A Minibinder for the ASCH Domain-Containing Protein of Glycomyces

A surface that mixes aromatic rings, long charged side chains and exposed backbone asks a partner to cover nonpolar patches while satisfying the polar groups between them. The ASCH domain-containing protein of Glycomyces presented such a site, formed from helices and loops, to a 68-residue minibinder. All structures and effects of substitution described here came from computation, and none was measured.

Target sequence: MRAFTVRPPWPDLIARGGKTIENRVRRTNYTGPVAVHAGKTLAVAEWEWARKTFGPILIPRKDNLVLGAVVAVADLVDCHAAGWPSACNTAACKSWGEMGGDIWHWVLADVRPLAEPVPARGQLGLWTPDPDLTAAIEAALDCKE

Starting binder: QKILDVIKKVEFFELPDGTIYRVLLTIDGKLIVLVYDPKRKKKRWRPINESDLPPDVQREAYEKLILQ

The predicted pose of the binder on its target:
């Protein structure tokens, strides 16, 4: 299992909003399970725009945002270069894909939100959770109410 | 937790001068408009208001995204 860190509020769109394209400046050859980690840094202007655009049910108040925690697990299934206006013909890339000469689309599938966030420190790029964090993530996926 | 796909449909509208509009329809019927201007220094999608669309683009977007 790998992980990647995303600036709030964008993790909420990945976990619950159908945002299955992650826009990165680095390519990866990794395919397989990934944890979606919400970083500690909030971009207030992006939060304001996202909350206005997608509504308060999907984008919580600032004081209710999940920060510094894993919020979902998915499968990273593809990585391809962004093109003009999108090199990919999928609805996901057309909806969520950024463009630019150095942008890569990381394609997520089978997104499974965690019932409870798992606190963790973030790292740059595609990183590897330690065994304790991996076990906590797996336990949170199997959790029933 | 319930997974909700908030983007229902997307269309692209290219002008002769190379300007492109990306118009997204949300599941609750809202339009999101992004613009790519090839003349700008930064080459990225930029959000704009729906009212900033050229009238003919706005009409075509409505026909393709709303009336379809």
């Amino acid at each position: 299992m790998r992980a990647f860190t995303v600036r709030p509020p964008w993790p909420d769109l990945i976990a619950r909003g159908g945002k299955t394209i992650e826009n990165r400046v680095r390519r990866t050859n990794y395919t397989g399970p990934v944890a979606v980690h919400a970083g500690k840094t909030l971009a207030v202007a992006e939060w304001e725009w996202a909350r206005k655009t997608f509504g308060p049910i999907l984008i919580p108040r600032k004081d209710n945002l999940v920060l510094g925690a894993v919020v979902a697990v998915a499968d990273l299934v593809d990585c391809h270069a962004a093109g003009w206006p999108s090199a990919c013909n999928t609805a996901a890339c057309k909806s969520w894909g950024e463009m630019g000469g150095d942008i890569w689309h990381w394609v997520l599938a089978d997104v499974r939100p965690l019932a409870e966030p798992v606190p963790a420190r973030g790292q740059l790029g595609l990183w590897t959770p330690d065994p304790d964090l991996t076990a906590a993530i797996e336990a949170a996926l199997d959790c029933k109410e | 937790q319930k997974i909700l796909d908030v983007i229902k449909k997307v269309e692209f509208f290219e002008l002769p001068d190379g300007t492109i509009y990306r118009v997204l329809l949300t599941i609750d019927g809202k339009l999101i408009v992004l613009v790519y201007d090839p003349k700008r220094k930064k080459k990225r999608w930029r959000p704009i208001n729906e009212s900033d669309l050229p009238p003919d683009v706005q009409r075509e977007a409505y026909e393709k995204l709303i009336l379809q």

The starting binder laid its N-terminal loop along the target's Arg16 to Gly18, while three strands and a later loop met the regions around the target's Phe54, Trp84 and Lys94 to Met99. Each round altered the current lead, the best design up to that point, and was compared with it.

1. The first round changed glutamine 1 to glutamate, lysine 2 to aspartate, isoleucine 7 to valine and lysine 30 to glutamine. The first two had lain near the target's Arg16, Ile7 against its Ser95 and Trp96, and Lys30 had hydrogen-bonded to its Lys52 backbone. The variant was predicted to bind more weakly. Val7 kept the same partners, but the first two residues left Arg16 and Gln30 lost the hydrogen bond. Either loss may have contributed.

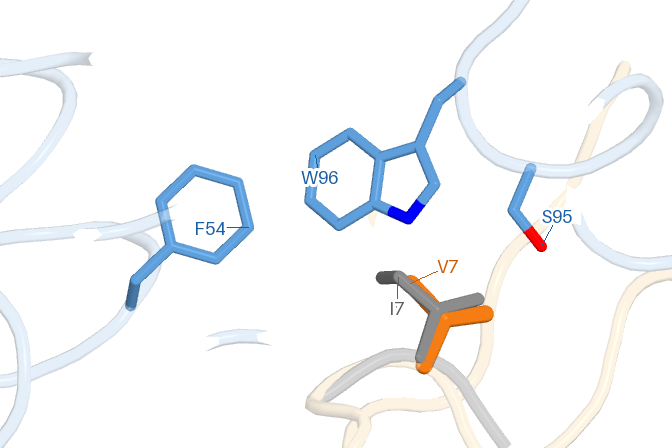
Isoleucine 7 to valine beside target Phe54, Ser95 and Trp96, with the old side chain gray, the new one orange and target residues blue. These views use one predicted model apiece and draw its polar contacts as dashes; the description keeps to bonds found in a majority of the models.

2. Valine 10, on the first strand and resting against the target's Lys94, was changed to isoleucine. This was expected to hurt greatly, and the binder could no longer be placed reliably. Since only a methyl group had been added, the space there was probably tight.

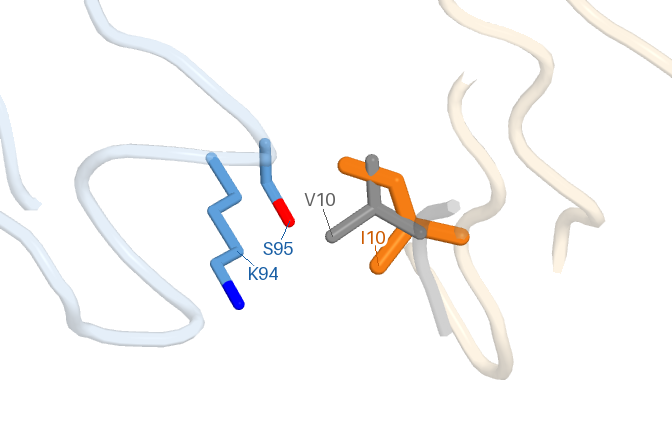
Valine 10 to isoleucine, with target Lys94 and Ser95.

3. Phenylalanine 12, another neighbor of the target's Lys94, became arginine. Weaker binding was predicted. Arg12 found no lasting partner, plausibly because a positive side chain suited the lysine's surroundings less well than a nonpolar one able to lie along its hydrocarbon stem.

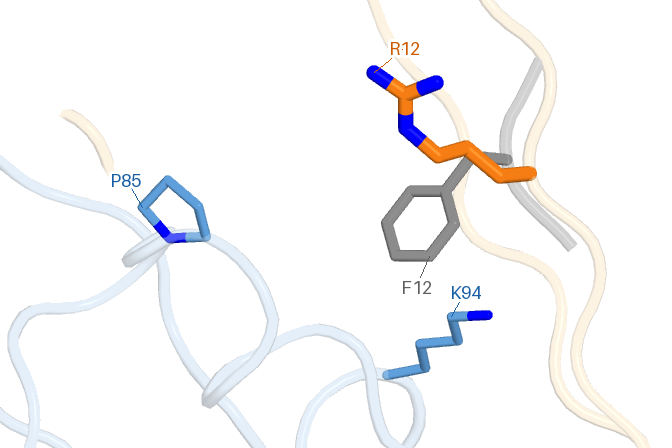
Phenylalanine 12 to arginine, with target Pro85 and Lys94.

4. Leucine 4 to valine was paired with arginine 44 to glutamine. Leu4 had formed backbone hydrogen bonds with the target's Arg16 and Gly18, while Arg44 had grazed its Glu98 and Met99. The pair was predicted to bind far more weakly. No dependable complex emerged, so the contacts offered no explanation.

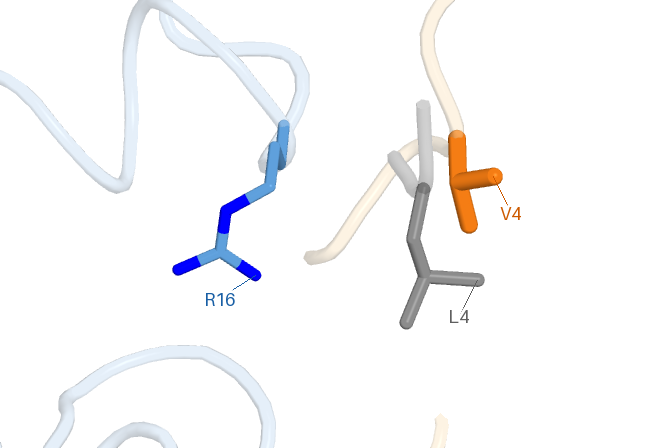
Leucine 4 to valine, with target Arg16.

5. Glutamine 1, beside the target's Arg16, became arginine, and isoleucine 3, against its Pro113, became phenylalanine. Predicted binding was essentially unchanged, and the starting design remained the current lead. Arg1 made no persistent contact, while Phe3 reached the target's Gly18 and Val111. This end of the loop apparently had room for a ring.

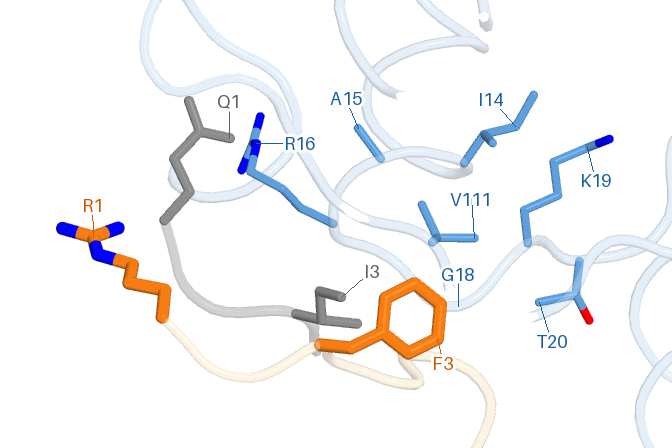
Isoleucine 3 to phenylalanine and glutamine 1 to arginine, near target Arg16, Gly18 and Val111.

6. This round combined aspartate 5 to leucine, isoleucine 7 to tyrosine, phenylalanine 12 to leucine and leucine 24 to glutamine. On the target, Asp5 had brushed Gly17 and Gly18, Ile7 had met Ser95 and Trp96, Phe12 Lys94, and Leu24 Ser95. The set was expected to hurt severely and left the binder's position uncertain. Added bulk and polarity around Ser95 were possible causes, though neither was isolated.

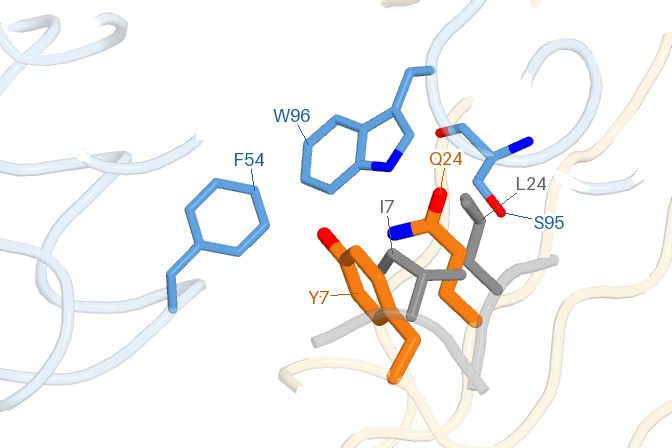
Isoleucine 7 to tyrosine and leucine 24 to glutamine, with target Phe54, Ser95 and Trp96.

7. Proline 47, a loop residue in faint contact with the target's Trp49, was replaced by leucine. The prediction showed no appreciable change, and proline was retained. Leu47 lay more fully against the tryptophan, but the extra contact seemed to add little.

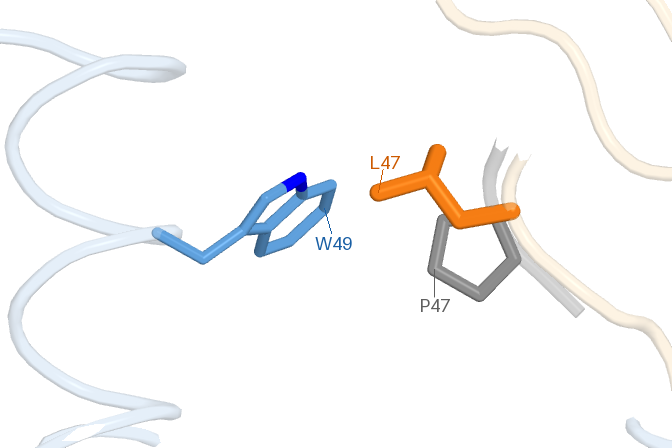
Proline 47 to leucine, with target Trp49.

8. Isoleucine 7, seated against the target's Ser95 and Trp96, was changed to arginine. Much weaker binding was predicted, with no well-defined arrangement of the two proteins. A long, charged group was probably hard to accommodate in a niche lined by aromatic rings.

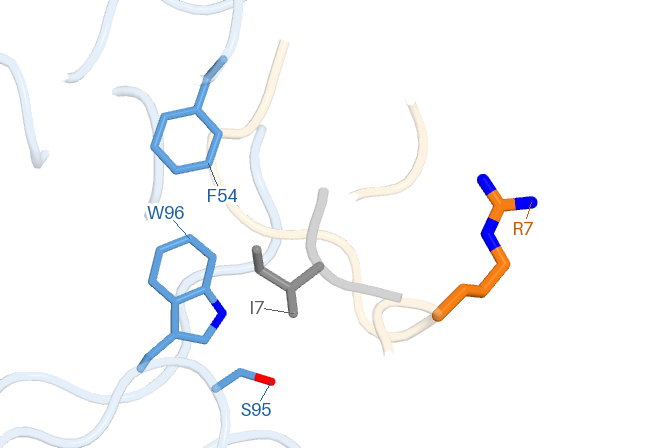
Isoleucine 7 to arginine, laid onto the earlier design's pose, with target Phe54, Ser95 and Trp96.

9. The substitutions were leucine 4 to isoleucine, aspartate 5 to asparagine, phenylalanine 12 to leucine and isoleucine 27 to histidine. Leu4 and Asp5 had followed the target's Arg16 to Gly18, Phe12 had met its Lys94, and Ile27 had lacked a regular partner. This design was predicted to bind far more tightly and became the current lead, carrying all four forward. Ile4 kept the backbone bond to Arg16 but not to Gly18, Asn5 settled against Gly18, Leu12 reached the target's Trp84 as well as Lys94, and His27 stayed clear. The binder's Ile3, Val10 and Ile20 also gained the target's Arg16, Ala91 and Met99, respectively. The interface may have seated better as a whole, but no single substitution could be credited.

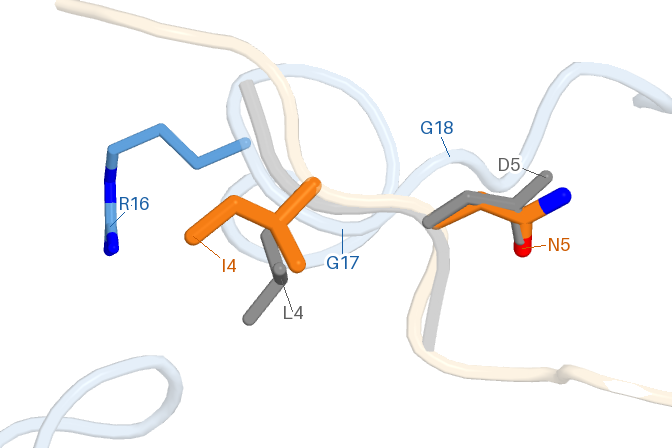
Leucine 4 to isoleucine and aspartate 5 to asparagine, with target Arg16, Gly17 and Gly18.

10. Lysine 30 to leucine came with arginine 44 to tyrosine. Lys30 had been hydrogen-bonding to the backbone of the target's Lys52 and Thr53, and Arg44 had skirted its Glu98. Together they were expected to hurt badly, and no credible binding mode remained. Leucine's side chain cannot donate hydrogen bonds, which may have mattered, though removing the charge at position 44 could have too.

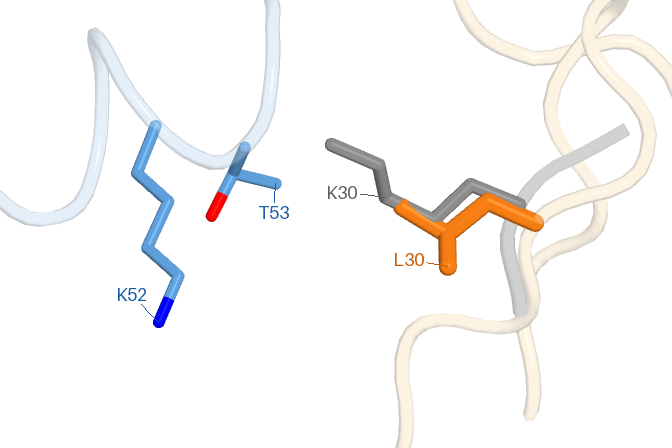
Lysine 30 to leucine, laid onto the earlier design's pose, with target Lys52 and Thr53.

11. Arginine 22, on the second strand, became tyrosine. It had lain against the target's Ser95 and hydrogen-bonded to the backbone of its Lys94 and Gly97. The variant was predicted to bind far more weakly and could not be positioned with confidence. Arginine can serve several carbonyl oxygens at once, a role that a rigid ring with one hydroxyl probably could not fill.

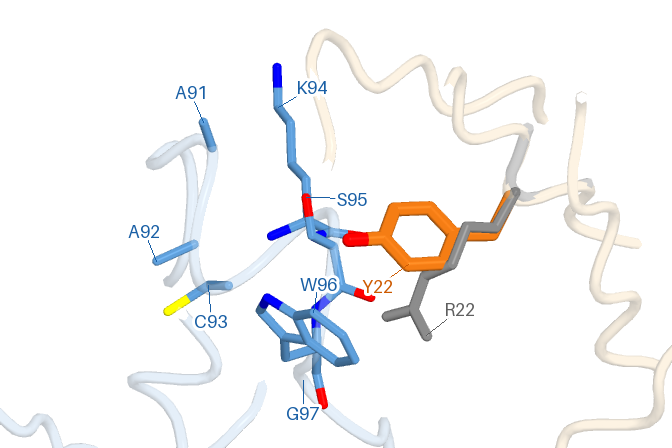
Arginine 22 to tyrosine, laid onto the earlier design's pose, with target Ala91 through Gly97.

12. Valine 10, against the target's Ala91 and Lys94, was changed to serine, and leucine 24, against its Ser95, to phenylalanine. Predicted binding fell sharply, and the complex became ill-defined. Serine may have covered too little nonpolar surface, or phenylalanine may have crowded Ser95.

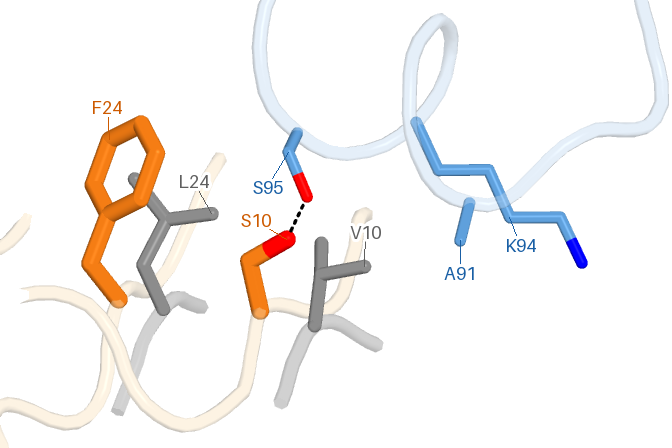
Valine 10 to serine and leucine 24 to phenylalanine, with target Ala91, Lys94 and Ser95.

13. This round changed leucine 12 to asparagine, isoleucine 20 to tyrosine, arginine 22 to histidine and tryptophan 45 to arginine. Leu12 and Ile20 had shared the target's Trp84, Arg22 had bonded to its Lys94 and Gly97 backbone, and Trp45 had engaged its Gly97 to Met99. The combination was expected to hurt greatly. Asn12 and Tyr20 both left Trp84, and His22 lost the hydrogen bonds. Arg45 bonded to the backbone of Lys94, Ser95 and Gly97 instead, apparently without making up the deficit. The binder's Arg44 also approached the target's Arg7, a possible repulsion.

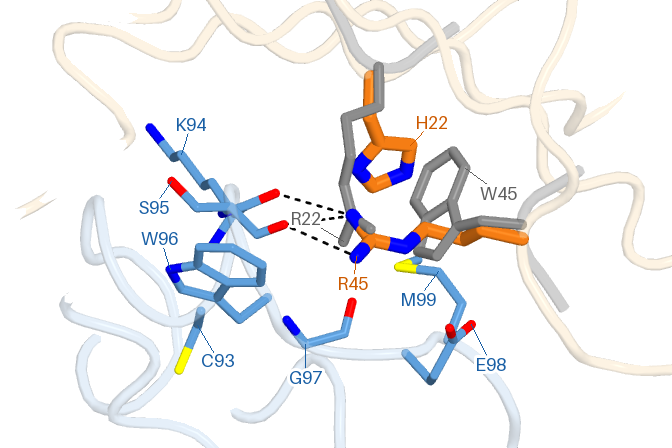
Tryptophan 45 to arginine and arginine 22 to histidine, with target Cys93 through Met99.

14. Isoleucine 32, on the third strand against the target's Trp49, Thr53 and Phe54, was shortened to valine. The design was predicted to bind more tightly and became the current lead. Val32 retained only Thr53, but the binder's Ile7 now reached Phe54, and its Val6 traded the target's Leu58 for Gly17. Removing a methyl group may have let the N-terminal loop settle more closely.

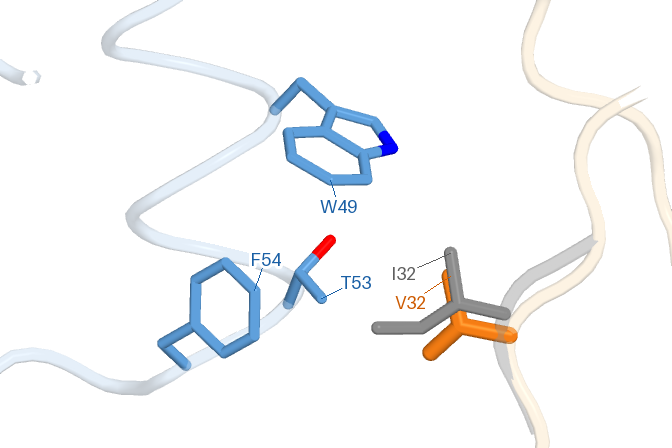
Isoleucine 32 to valine, with target Trp49, Thr53 and Phe54.

15. Valine 6 to isoleucine was combined with leucine 12 to methionine. Val6 had sat among the target's Gly17, Phe54 and Trp96, and Leu12 against its Lys94. Binding was predicted to stay about the same, and neither was kept. Ile6 preserved the backbone bond to Gly17 and reached the target's Leu58, while Met12 touched both its Trp84 and Lys94. Both positions seemed to accept similar nonpolar residues.

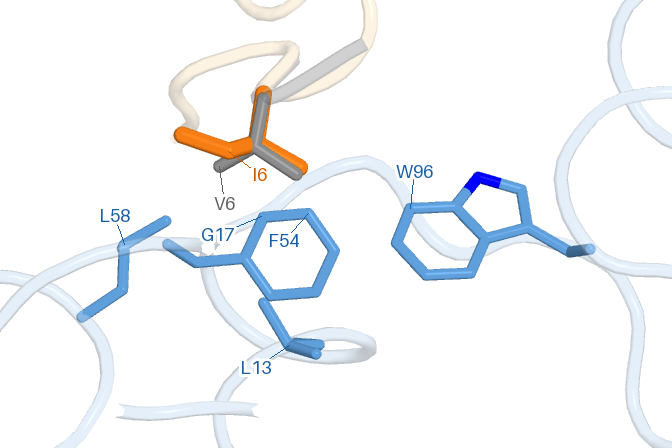
Valine 6 to isoleucine, with target Leu13, Gly17, Phe54, Leu58 and Trp96.

16. Isoleucine 3, against the target's Arg16, Val111 and Pro113, became leucine, while leucine 24, beside its Ser95, became phenylalanine. Far weaker binding was predicted, without a trustworthy model of the complex. Phe24 had also been present in round 12, and position 3 had earlier accepted a ring, so crowding at position 24 was the likelier, though unproven, cause.

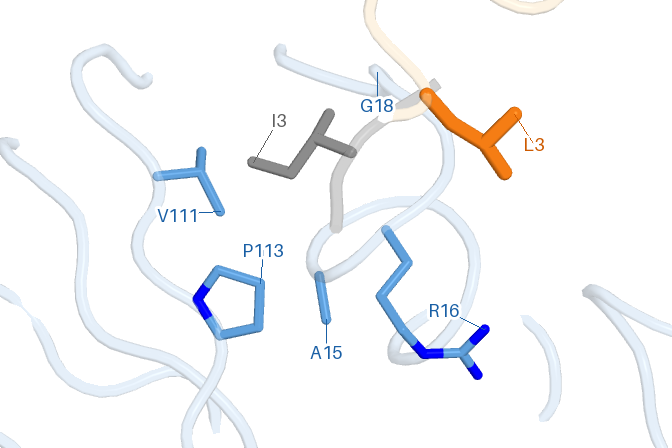
Isoleucine 3 to leucine, laid onto the earlier design's pose, with target Arg16, Val111 and Pro113.

17. Isoleucine 7, now touching the target's Phe54, Ser95 and Trp96, was changed to valine on its own. This was expected neither to help nor to hurt, and isoleucine stayed. Val7 gave up Phe54 but held the other partners, suggesting that the decline in round 1 had come from the accompanying substitutions.

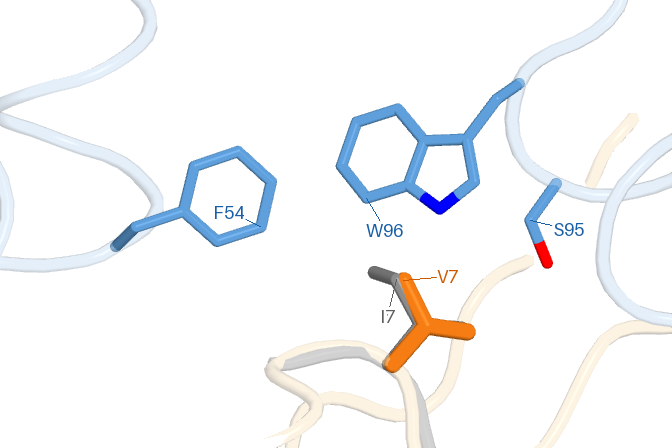
Isoleucine 7 to valine, with target Phe54, Ser95 and Trp96.

18. Arginine 22 to methionine was joined by leucine 24 to isoleucine. Both old residues had met the target's Ser95, and Arg22 had bonded to the backbone on either side. The variant was predicted to bind much more weakly. The binder adopted a different orientation, with Met22 against the target's Trp96 and Ile24 against its Leu58. Loss of the arginine's hydrogen bonds was a likely contributor, as in round 11.

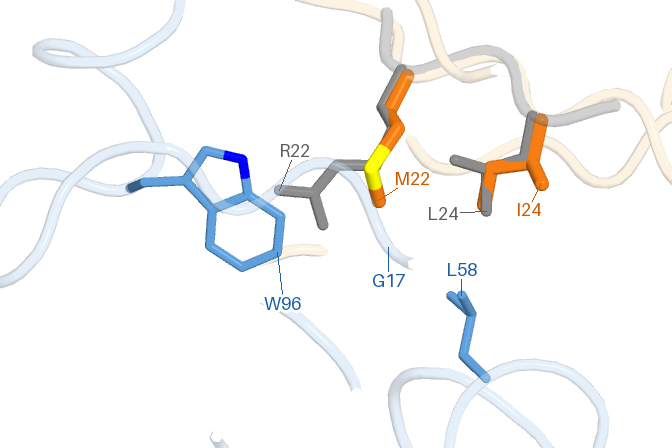
Arginine 22 to methionine and leucine 24 to isoleucine, with the old binder laid onto the new pose, beside target Gly17, Leu58 and Trp96.

19. Glutamate 14, which had no consistent target partner, became glutamine, and tryptophan 45 became phenylalanine. Trp45 had covered the target's Glu98 and Met99 and hydrogen-bonded to its Gly97 backbone. The pair was expected to help, and both were kept. Gln14 rested against the target's Trp84. Phe45 lost the Gly97 bond but still covered Glu98 and Met99, bonding to Glu98 through its own backbone, and the binder's Arg44 also lay against Glu98. A neutral amide beside Trp84 or a smaller ring beside Met99 could each explain the gain.

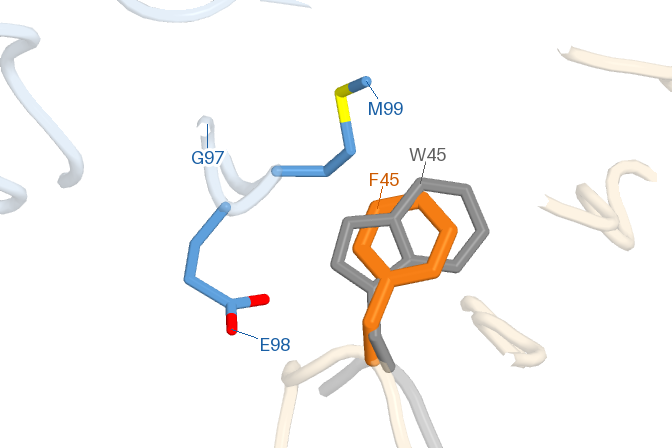
Tryptophan 45 to phenylalanine, with target Gly97, Glu98 and Met99.

The design from round 19 was the best overall, with a confidently modelled interface and far tighter predicted binding than the start. It carried Ile4, Asn5, Leu12, Gln14, His27, Val32 and Phe45.

Final binder: QKIINVIKKVELFQLPDGTIYRVLLTHDGKLVVLVYDPKRKKKRFRPINESDLPPDVQREAYEKLILQ

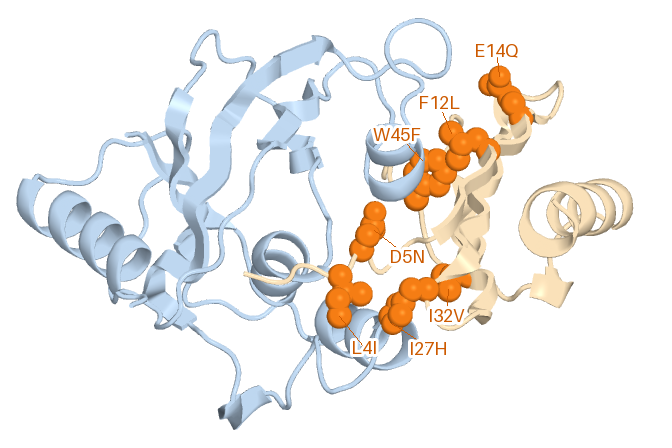
The final complex, with the target pale blue, the binder pale orange and side chains that differ from the start as orange spheres.

The predictions favored a binder that satisfied the target's exposed backbone. Arg22 bonded to the target's Lys94, Ser95 and Gly97, Lys30 to its Lys52 and Thr53, and the main chain of binder residues 4 and 6 to its Arg16 and Gly17. Every variant that replaced Arg22, Lys30 or Arg44, which finally formed a salt bridge with the target's Glu46, fared worse, although only Arg22 was tested alone.

Around these polar anchors, the predictions favored nonpolar side chains of closely matched size. These were valine or isoleucine at binder positions 6 and 7 against the target's Trp96, valine at 10, leucine or methionine at 12, leucine at 24, and valine rather than isoleucine at 32. Isoleucine at 20 and glutamine at 14 bordered the target's Trp84, and an aromatic ring at 45 covered its Glu98 and Met99. The changes to avoid were arginine at 7 or 12, isoleucine at 10 and, less certainly, a ring at 24, while enlarging residues 3 or 47 brought no predicted benefit.